# Fitting a helical minibinder to a Mur ligase domain

A glycine near the end of a helix leaves a stretch of backbone unshielded at this site, with hydrophobic side chains and acidic residues nearby. The target is a Mur ligase C-terminal domain-containing protein from a Deltaproteobacteria bacterium.

Target sequence: MAAVLAATYMGAKPEAIQKTIDNFKPLPHRLELAHHWRGIRFYNDSKATNVDSVVRSLETFSAPIILLAGGRDKEGSYDPLTALVRQGVKMLVLMGEARFRLAKALGNLTCTVVVDDMEAAVPVALGAAAPGDVVLLSPACSSFDHYENYKARGDHFRSLVHKLTAMEVIDETTTCPWISAGRNKRKLNAHN

The starting binder has 64 residues and two helices: SEELIPLLRLFIKFVEFMQDRYKKKPKKKKDKKDQKKVEKRFQKNMKILFKVFKKRFLKILKKD

Structure prediction before any mutation:
Amino acid sequence: MAAVLAATYMGAKPEAIQKTIDNFKPLPHRLELAHHWRGIRFYNDSKATNVDSVVRSLETFSAPIILLAGGRDKEGSYDPLTALVRQGVKMLVLMGEARFRLAKALGNLTCTVVVDDMEAAVPVALGAAAPGDVVLLSPACSSFDHYENYKARGDHFRSLVHKLTAMEVIDETTTCPWISAGRNKRKLNAHN
Amino acid sequence: SEELIPLLRLFIKFVEFMQDRYKKKPKKKKDKKDQKKVEKRFQKNMKILFKVFKKRFLKILKKD
């Protein structure tokens, strides 16, 4: 069945299909992979301003999630997040105007940290993240408490992630060459 | 543990980042109340950062 579908698909409009693939651009701020660092993936889902969008985003990952959420509260219940937060969210980092309401609704389900804003949230998330984890900004709230729009919120997240991971070439690419050849074995005993 | 030194370096980097943010915020006095709010927020954020990293350090030490 898959081979027949593939042959039909390719034979029907091969040039049009290839042009569509070549022109595909991921939607910014909608589960956008913003960075990969030390085996940690960073996703910008700032467009997720409502609970249903966050539910769908959480369902995307099987890896442990550090979830950055919050902003200006919208009417509605956070209850649809309960099972997904319990099952897949390693840490909740809550920010913005809604941070205390989110903590009341979800804070007993997993490790939860309440901070004031994105600039505090990202360092906290990076401190908690381990290789294989996903750091996900999926706010379930509008951005109007601190930002002009959700795009500005997403840009801020991406900028902070890149800034905080950049100055040190810390792991795999520009660490000392002898350490890089040994991969993740340890800092050299000679250093000790 | 091979995880401790990199974590400590990361902690130091984030402390410096938070300190730089505090220094760059406008310190021009509109009144003392606004300046106290900025400092209280900074201290609160630093306390949270210390707590997260302390928990991470303890978890690494207890792996054995």
């Amino acid at each position: 069945m898959a081979a027949v579908l593939a042959a039909t698909y390719m034979g029907a409009k091969p040039e049009a299909i290839q042009k569509t693939i070549d022109n595909f651009k991921p939607l910014p701020h909608r589960l956008e992979l913003a960075h990969h660092w030390r085996g940690i993936r960073f996703y910008n889902d700032s467009k997720a301003t409502n609970v249903d969008s966050v539910v769908r985003s959480l369902e995307t990952f099987s890896a442990p999630i550090i979830l950055l959420a919050g902003g200006r509260d919208k009417e509605g219940s956070y209850d649809p997040l309960t099972a997904l937060v319990r099952q897949g969210v390693k840490m909740l980092v809550l920010m913005g105007e809604a941070r205390f309401r989110l903590a009341k609704a979800l804070g007993n389900l997993t490790c939860t940290v309440v901070v004031d804003d994105m600039e505090a949230a990202v360092p906290v998330a990076l401190g908690a993240a381990a290789p294989g984890d996903v750091v996900l900004l999926s706010p379930a709230c509008s951005s109007f408490d601190h930002y002009e729009n959700y795009k500005a919120r997403g840009d801020h997240f991406r900028s902070l992630v890149h800034k905080l991971t950049a100055m040190e070439v810390i792991d795999e690419t520009t660490t000392c060459p002898w350490i890089s050849a040994g991969r993740n074995k340890r800092k050299l005993n000679a250093h000790n | 543990s091979e995880e401790l030194i990199p974590l400590l370096r990361l902690f130091i980097k984030f402390v410096e980042f938070m300190q730089d943010r505090y220094k760059k915020k406008p310190k021009k006095k509109k009144d003392k109340k606004d300046q106290k709010k900025v400092e209280k927020r900074f201290q609160k954020n630093m306390k949270i950062l210390f707590k997260v990293f302390k928990k991470r350090f303890l978890k690494i030490l207890k792996k054995d």

All structures and binding changes here are computed, with nothing measured in the lab. Each variant is built on the best design so far, called the reference, and compared with it.

## The helix end at G127

The first variant combines R21→K, V52→Y and K55→R, and it comes out behind in the prediction. In the reference, binder R21 forms a salt bridge with target E119, V52 rests on target G127 and A128, and K55 just grazes target C111. The variant has no reliable pose, and no single edit can be blamed.

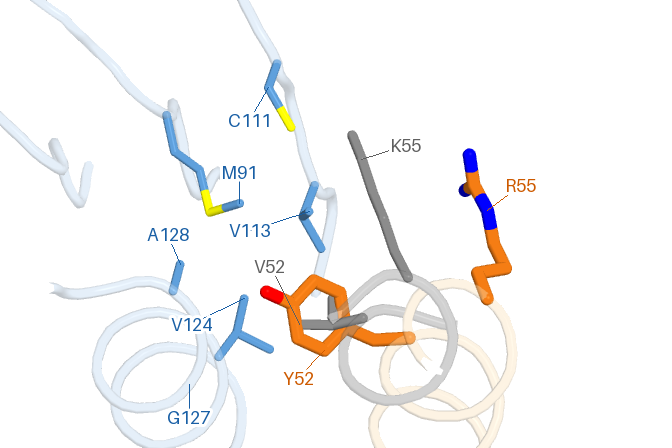
V52→Y and K55→R near target C111, G127 and A128, with old side chains gray, new ones orange and target residues blue. The close-ups each come from a single predicted structure, whose polar contacts are dashed; the text counts only contacts that most of the models share.

With R56→I alone, predicted affinity falls sharply. Binder R56 donates hydrogen bonds to the backbone of target G127 and A129, where the helix gives way to a loop. An isoleucine side chain cannot do this, which probably explains why the model finds no convincing placement.

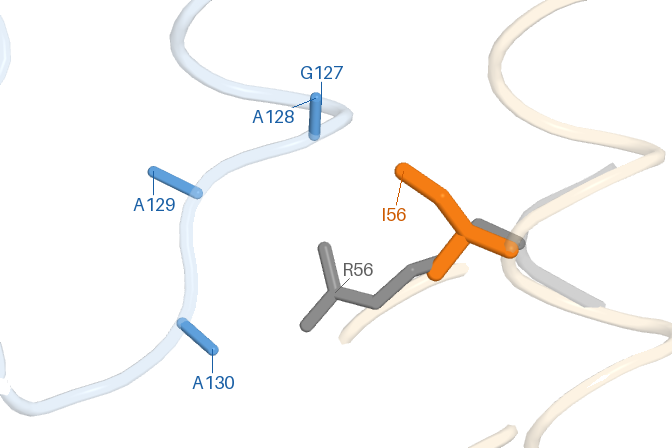
R56→I laid onto the reference pose, beside target G127, A128 and A129.

V52→L is strongly disfavored by the calculation, and the pose is again uncertain. Leucine is hydrophobic too, but it reaches farther than valine. The binder's V52 lies against target G127 and A128, so I infer a close fit that depends on shape.

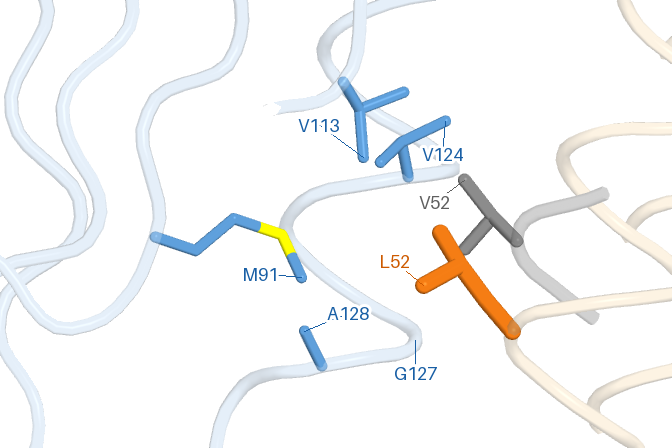
V52→L near target V124, G127 and A128.

## Around R38, P123 and D116

P6→D is expected to give a much stronger binder. Proline has no lasting target contact at this spot in the first helix, whereas aspartate forms a salt bridge with target R38. Binder M18 also picks up target P123, and I48 picks up V124, so the new charge pair may help seat both helices. This variant becomes the reference.

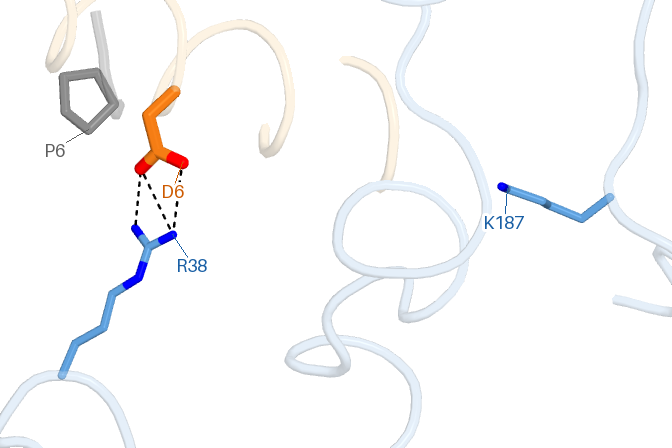
P6→D with target R38 and K187.

Together, K44→V, N45→K and V52→Y are predicted to be very damaging. In the reference's second helix, K44 only brushes target V114, N45 lies on target A120, and V52 covers G127 and A128. The new pose is too uncertain to read. Tyrosine may be too bulky at 52, but the other edits could also contribute.

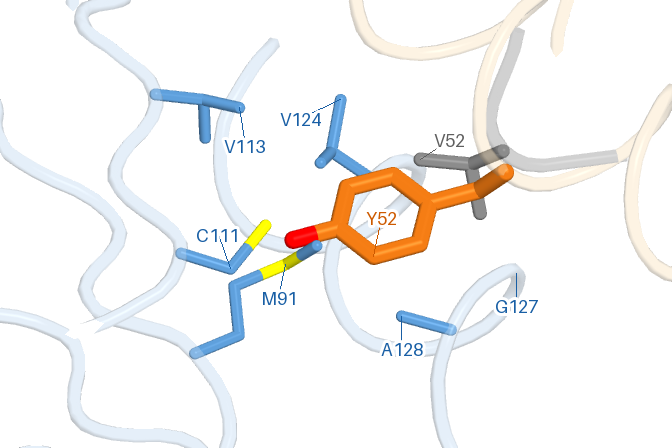
V52→Y laid onto the reference pose, near target V124, G127 and A128.

Predicted affinity drops steeply with F17→Y. Either ring sits against target P123, L160, K163 and L164, although binder M18 now loses P123. The contacts say little about so large a change. Plausibly, the added hydroxyl is costly to bury in this mostly hydrophobic patch.

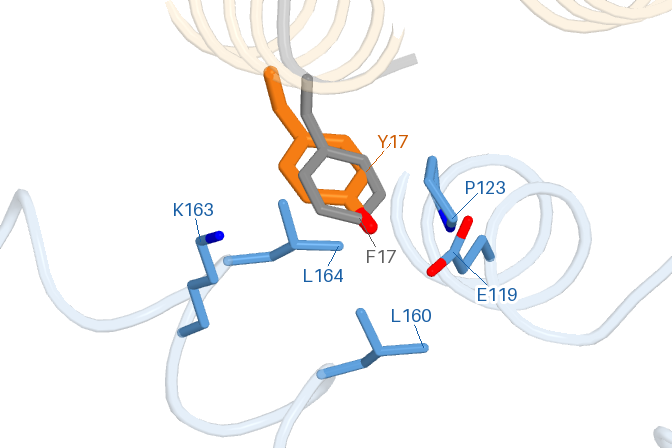
F17→Y among target P123, L160, K163 and L164.

The calculation disfavors R41→K. Both side chains lean on target D116, and lysine avoids arginine's close approach to the like-charged target R99. Binder K44 even gains a salt bridge to D116. However, M18 loses target P123 and N45 loses A120, suggesting that the packing lost outweighs the electrostatic gain.

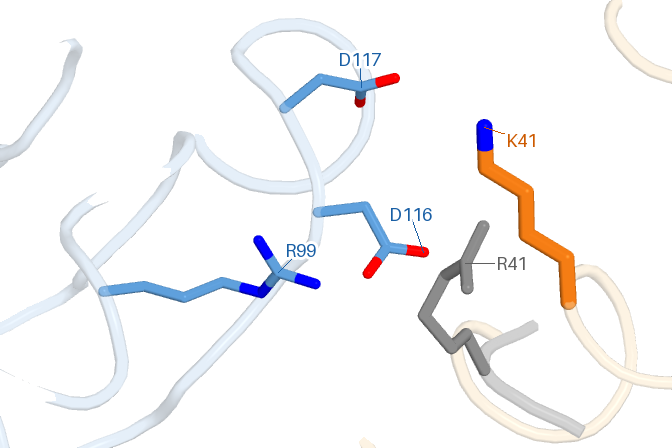
R41→K near target R99, D116 and D117.

## The V113 strand and the binder's outer surface

The variant with K32→P, K51→W and K54→G comes out ahead in the prediction. None of these binder lysines holds a target contact, and neither does P32 or G54. W51, though, lays its broad ring on target C111 and V113, extending the hydrophobic interface. It is the likeliest contributor, but it is never tested alone. All three edits carry forward.

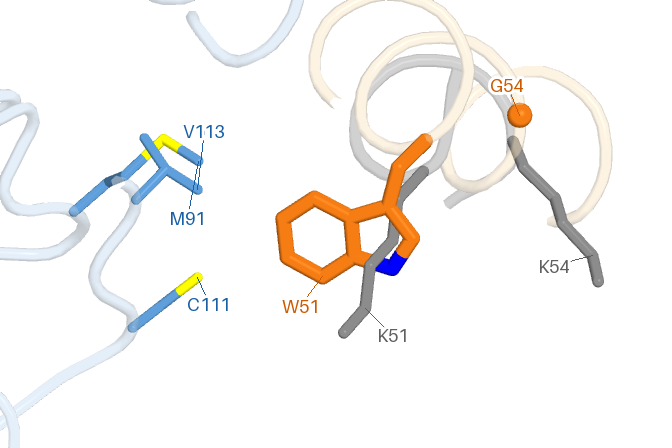
K51→W and K54→G, with target M91, C111 and V113.

E2→A, I5→R and F50→E are jointly predicted to be advantageous. These positions make no consistent contact with the target before or after. The pose shifts, bringing binder N45 against target V115 and R41 near target R99. Swapping possibly exposed hydrophobic residues for charged ones may help, but the contacts leave the gain largely unexplained. This is the new reference.

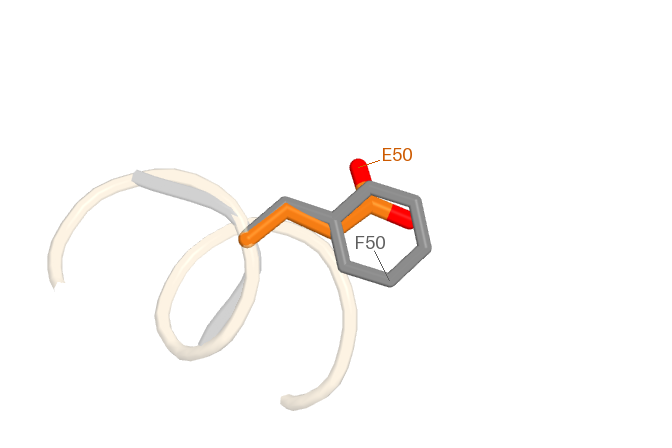
F50→E with the old binder laid onto the new pose and no target residue close enough to draw.

## The acidic patch and V124

Combining I12→R, R21→K and L49→I is expected to make a far weaker binder. Position 12 stays off the target. K21 still touches target E119, but its salt bridge moves to D117. Where L49 spans target P123 and V124, I49 reaches only P123. Binder M18 also loses P123, N45 loses V115, and R41 moves away from R99. Both the altered charge pairing and the thinner packing could matter.

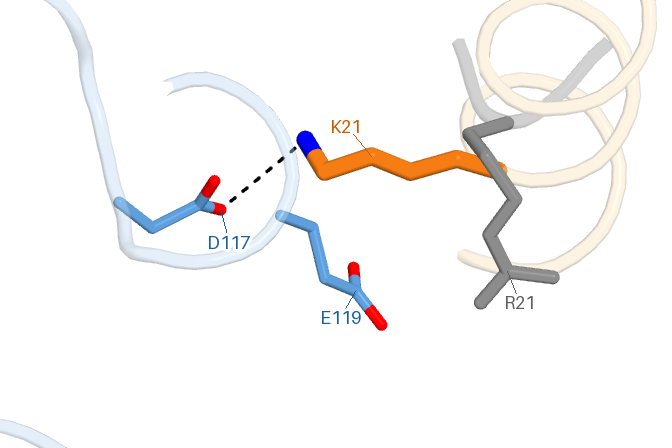
R21→K with target D117 and E119.

R9→N, I12→R and L49→I together come out far behind in the prediction. Binder R9 forms a salt bridge with target E168, which the shorter, neutral asparagine gives up. R12 again makes no contact, and I49 again misses V124. The pose shifts, separating binder M18 from P123 and K25 from its salt-bridge partner, target D117. L49→I is a suspect in both this variant and the previous one, but so is I12→R.

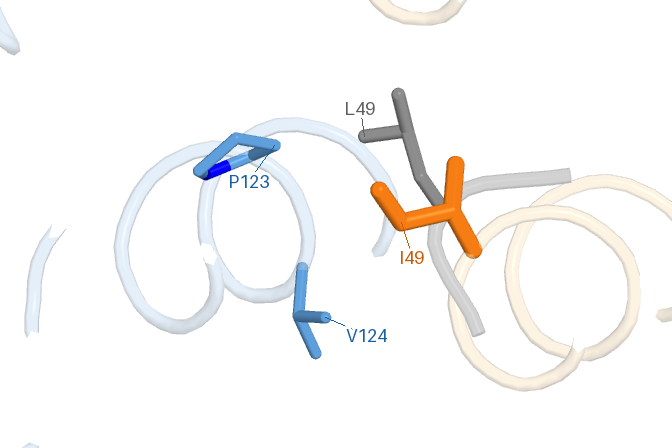
L49→I beside target P123 and V124.

With D20→M, R21→A and F57→R, predicted affinity falls a long way. Positions 20 and 57 have no stable target contact in either form. A21 touches target E119 but has no charge to pair with it. In the shifted pose, binder K25 takes over E119 and K44 pairs with target D116, near R99, while K13 stops packing against target L164 and N45 leaves V115. The substitute salt bridges apparently cannot make up for the combined changes.

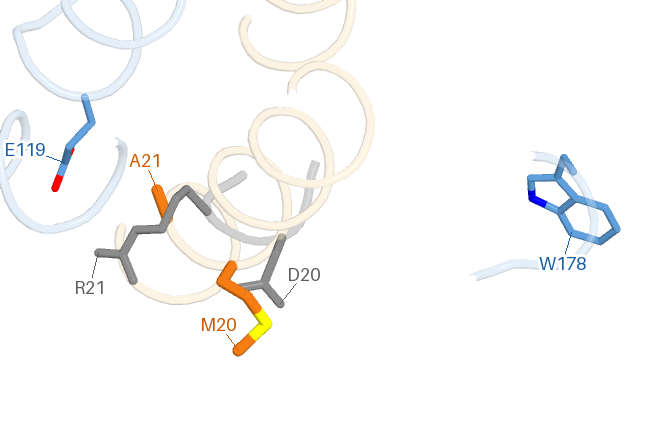
R21→A and D20→M, with target E119 and W178.

## Backbone sites and the helix face

The calculation strongly disfavors K13→A, K25→R and R56→L as a set. In the reference, binder K13 rests on target L164 and hydrogen-bonds to the backbone of L164 and A166, much as R56 does at G127 and A129. K25, in the binder's loop, pairs with D117. No dependable pose emerges, plausibly because the hydrogen-bonding side chains at both helix ends are gone.

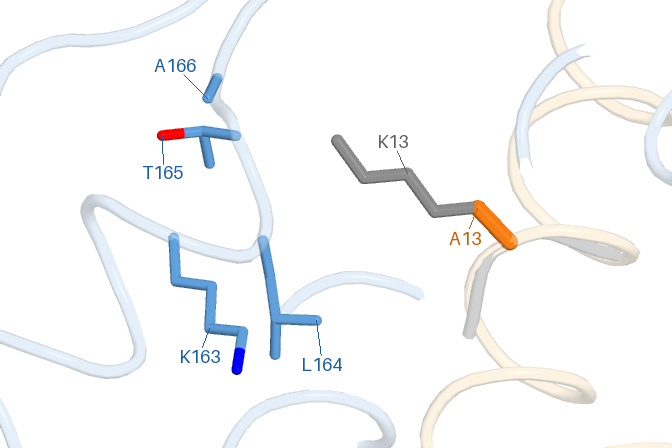
K13→A laid onto the reference pose, near target L164, T165 and A166.

V52→A is predicted to be highly damaging. Alanine keeps target A128 but loses G127. The pose shifts, and binder K13 and N45 lose their hydrogen bonds to the backbone of target L164 and D116, respectively. Since the larger leucine also fares badly in the prediction, valine seems to be a spacer of just the size this surface takes.

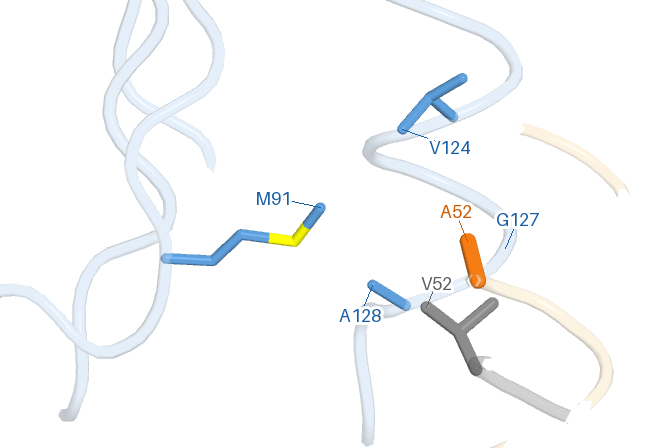
V52→A near target V124, G127 and A128.

L8→M, V52→R and R56→M give what is expected to be a much weaker binder, with no trustworthy pose. Binder L8 has no regular target contact. The other edits put a long, charged residue where valine meets G127 and A128, and remove the hydrogen bonds to the backbone of G127 and A129. Either could be enough.

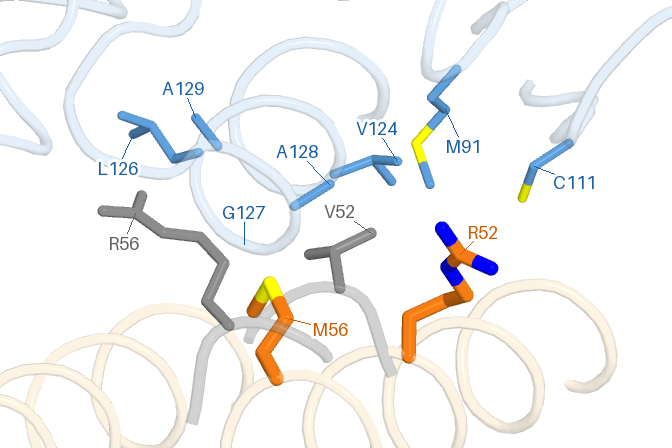
V52→R and R56→M near target V124, G127, A128 and A129.

For L10→I, R56→A and F57→M, the prediction shows a large fall in affinity. In the reference, binder L10 lies against target W37, F57 is off the interface, and R56 holds the target backbone. The variant cannot be placed with confidence. Losing R56 could account for that by itself, so little can be learned about isoleucine at 10.

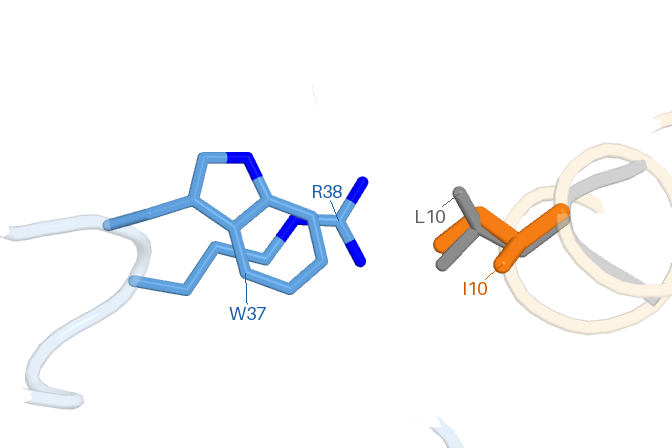
L10→I laid onto the reference pose, with target W37 and R38.

F42→Y, N45→Y and L49→F land far behind in the prediction. Binder F42 only skims target D116, but N45 nestles against V115, D116 and A120, hydrogen-bonding to the backbone and side chain of D116. L49 covers P123 and V124. There is no clear pose to inspect, though aromatic rings at 45 and 49 may crowd this closely packed face.

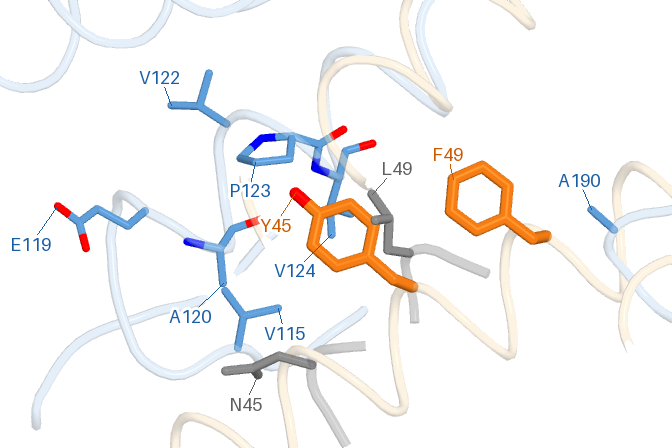
N45→Y and L49→F laid onto the reference pose, near target V115, A120, P123 and V124.

## What the target wants

The best design carries E2→A, I5→R, P6→D, K32→P, F50→E, K51→W and K54→G. It comes out far ahead of the start in the prediction, and its interface is modelled with confidence.

Final sequence: SAELRDLLRLFIKFVEFMQDRYKKKPKKKKDPKDQKKVEKRFQKNMKILEWVFGKRFLKILKKD

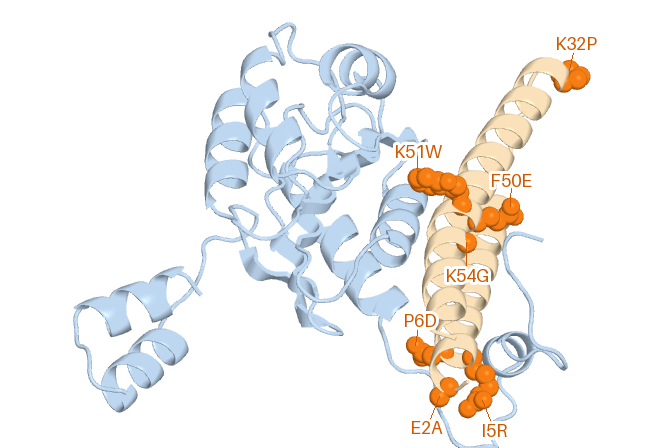
The final complex, with the target pale blue, the binder pale orange and side chains that differ from the start as orange spheres.

The predictions favor a closely fitted hydrophobic center. Binder F14, F17, M18, I48, L49, V52 and F53 cover the target surface around P123, V124, G127 and L164, with L10 on W37 and W51 on C111 and V113. Single edits support phenylalanine over tyrosine at 17, and valine over both leucine and alanine at 52.

Around that center, the favored design places long, basic side chains at helix ends: R56 for the backbone of target G127 and A129, and K13 for that of L164 and A166. It pairs an acid at binder position 6 with target R38, and sets R9, R21, K25 and R41 against target E168, E119, D117 and D116, respectively. The compact, polar N45 also holds D116. Among these polar positions, 6, 41 and 56 are tested alone, while the rest rely on grouped edits and modelled contacts.

The calculations argue against a hydrophobic residue at 56, a hydroxyl on the ring at 17, resizing 52 and swapping arginine for lysine at 41. Less directly, they discourage isoleucine at 49 and bulky rings at 45 and 49. Even edits that look conservative can be costly on this modelled interface.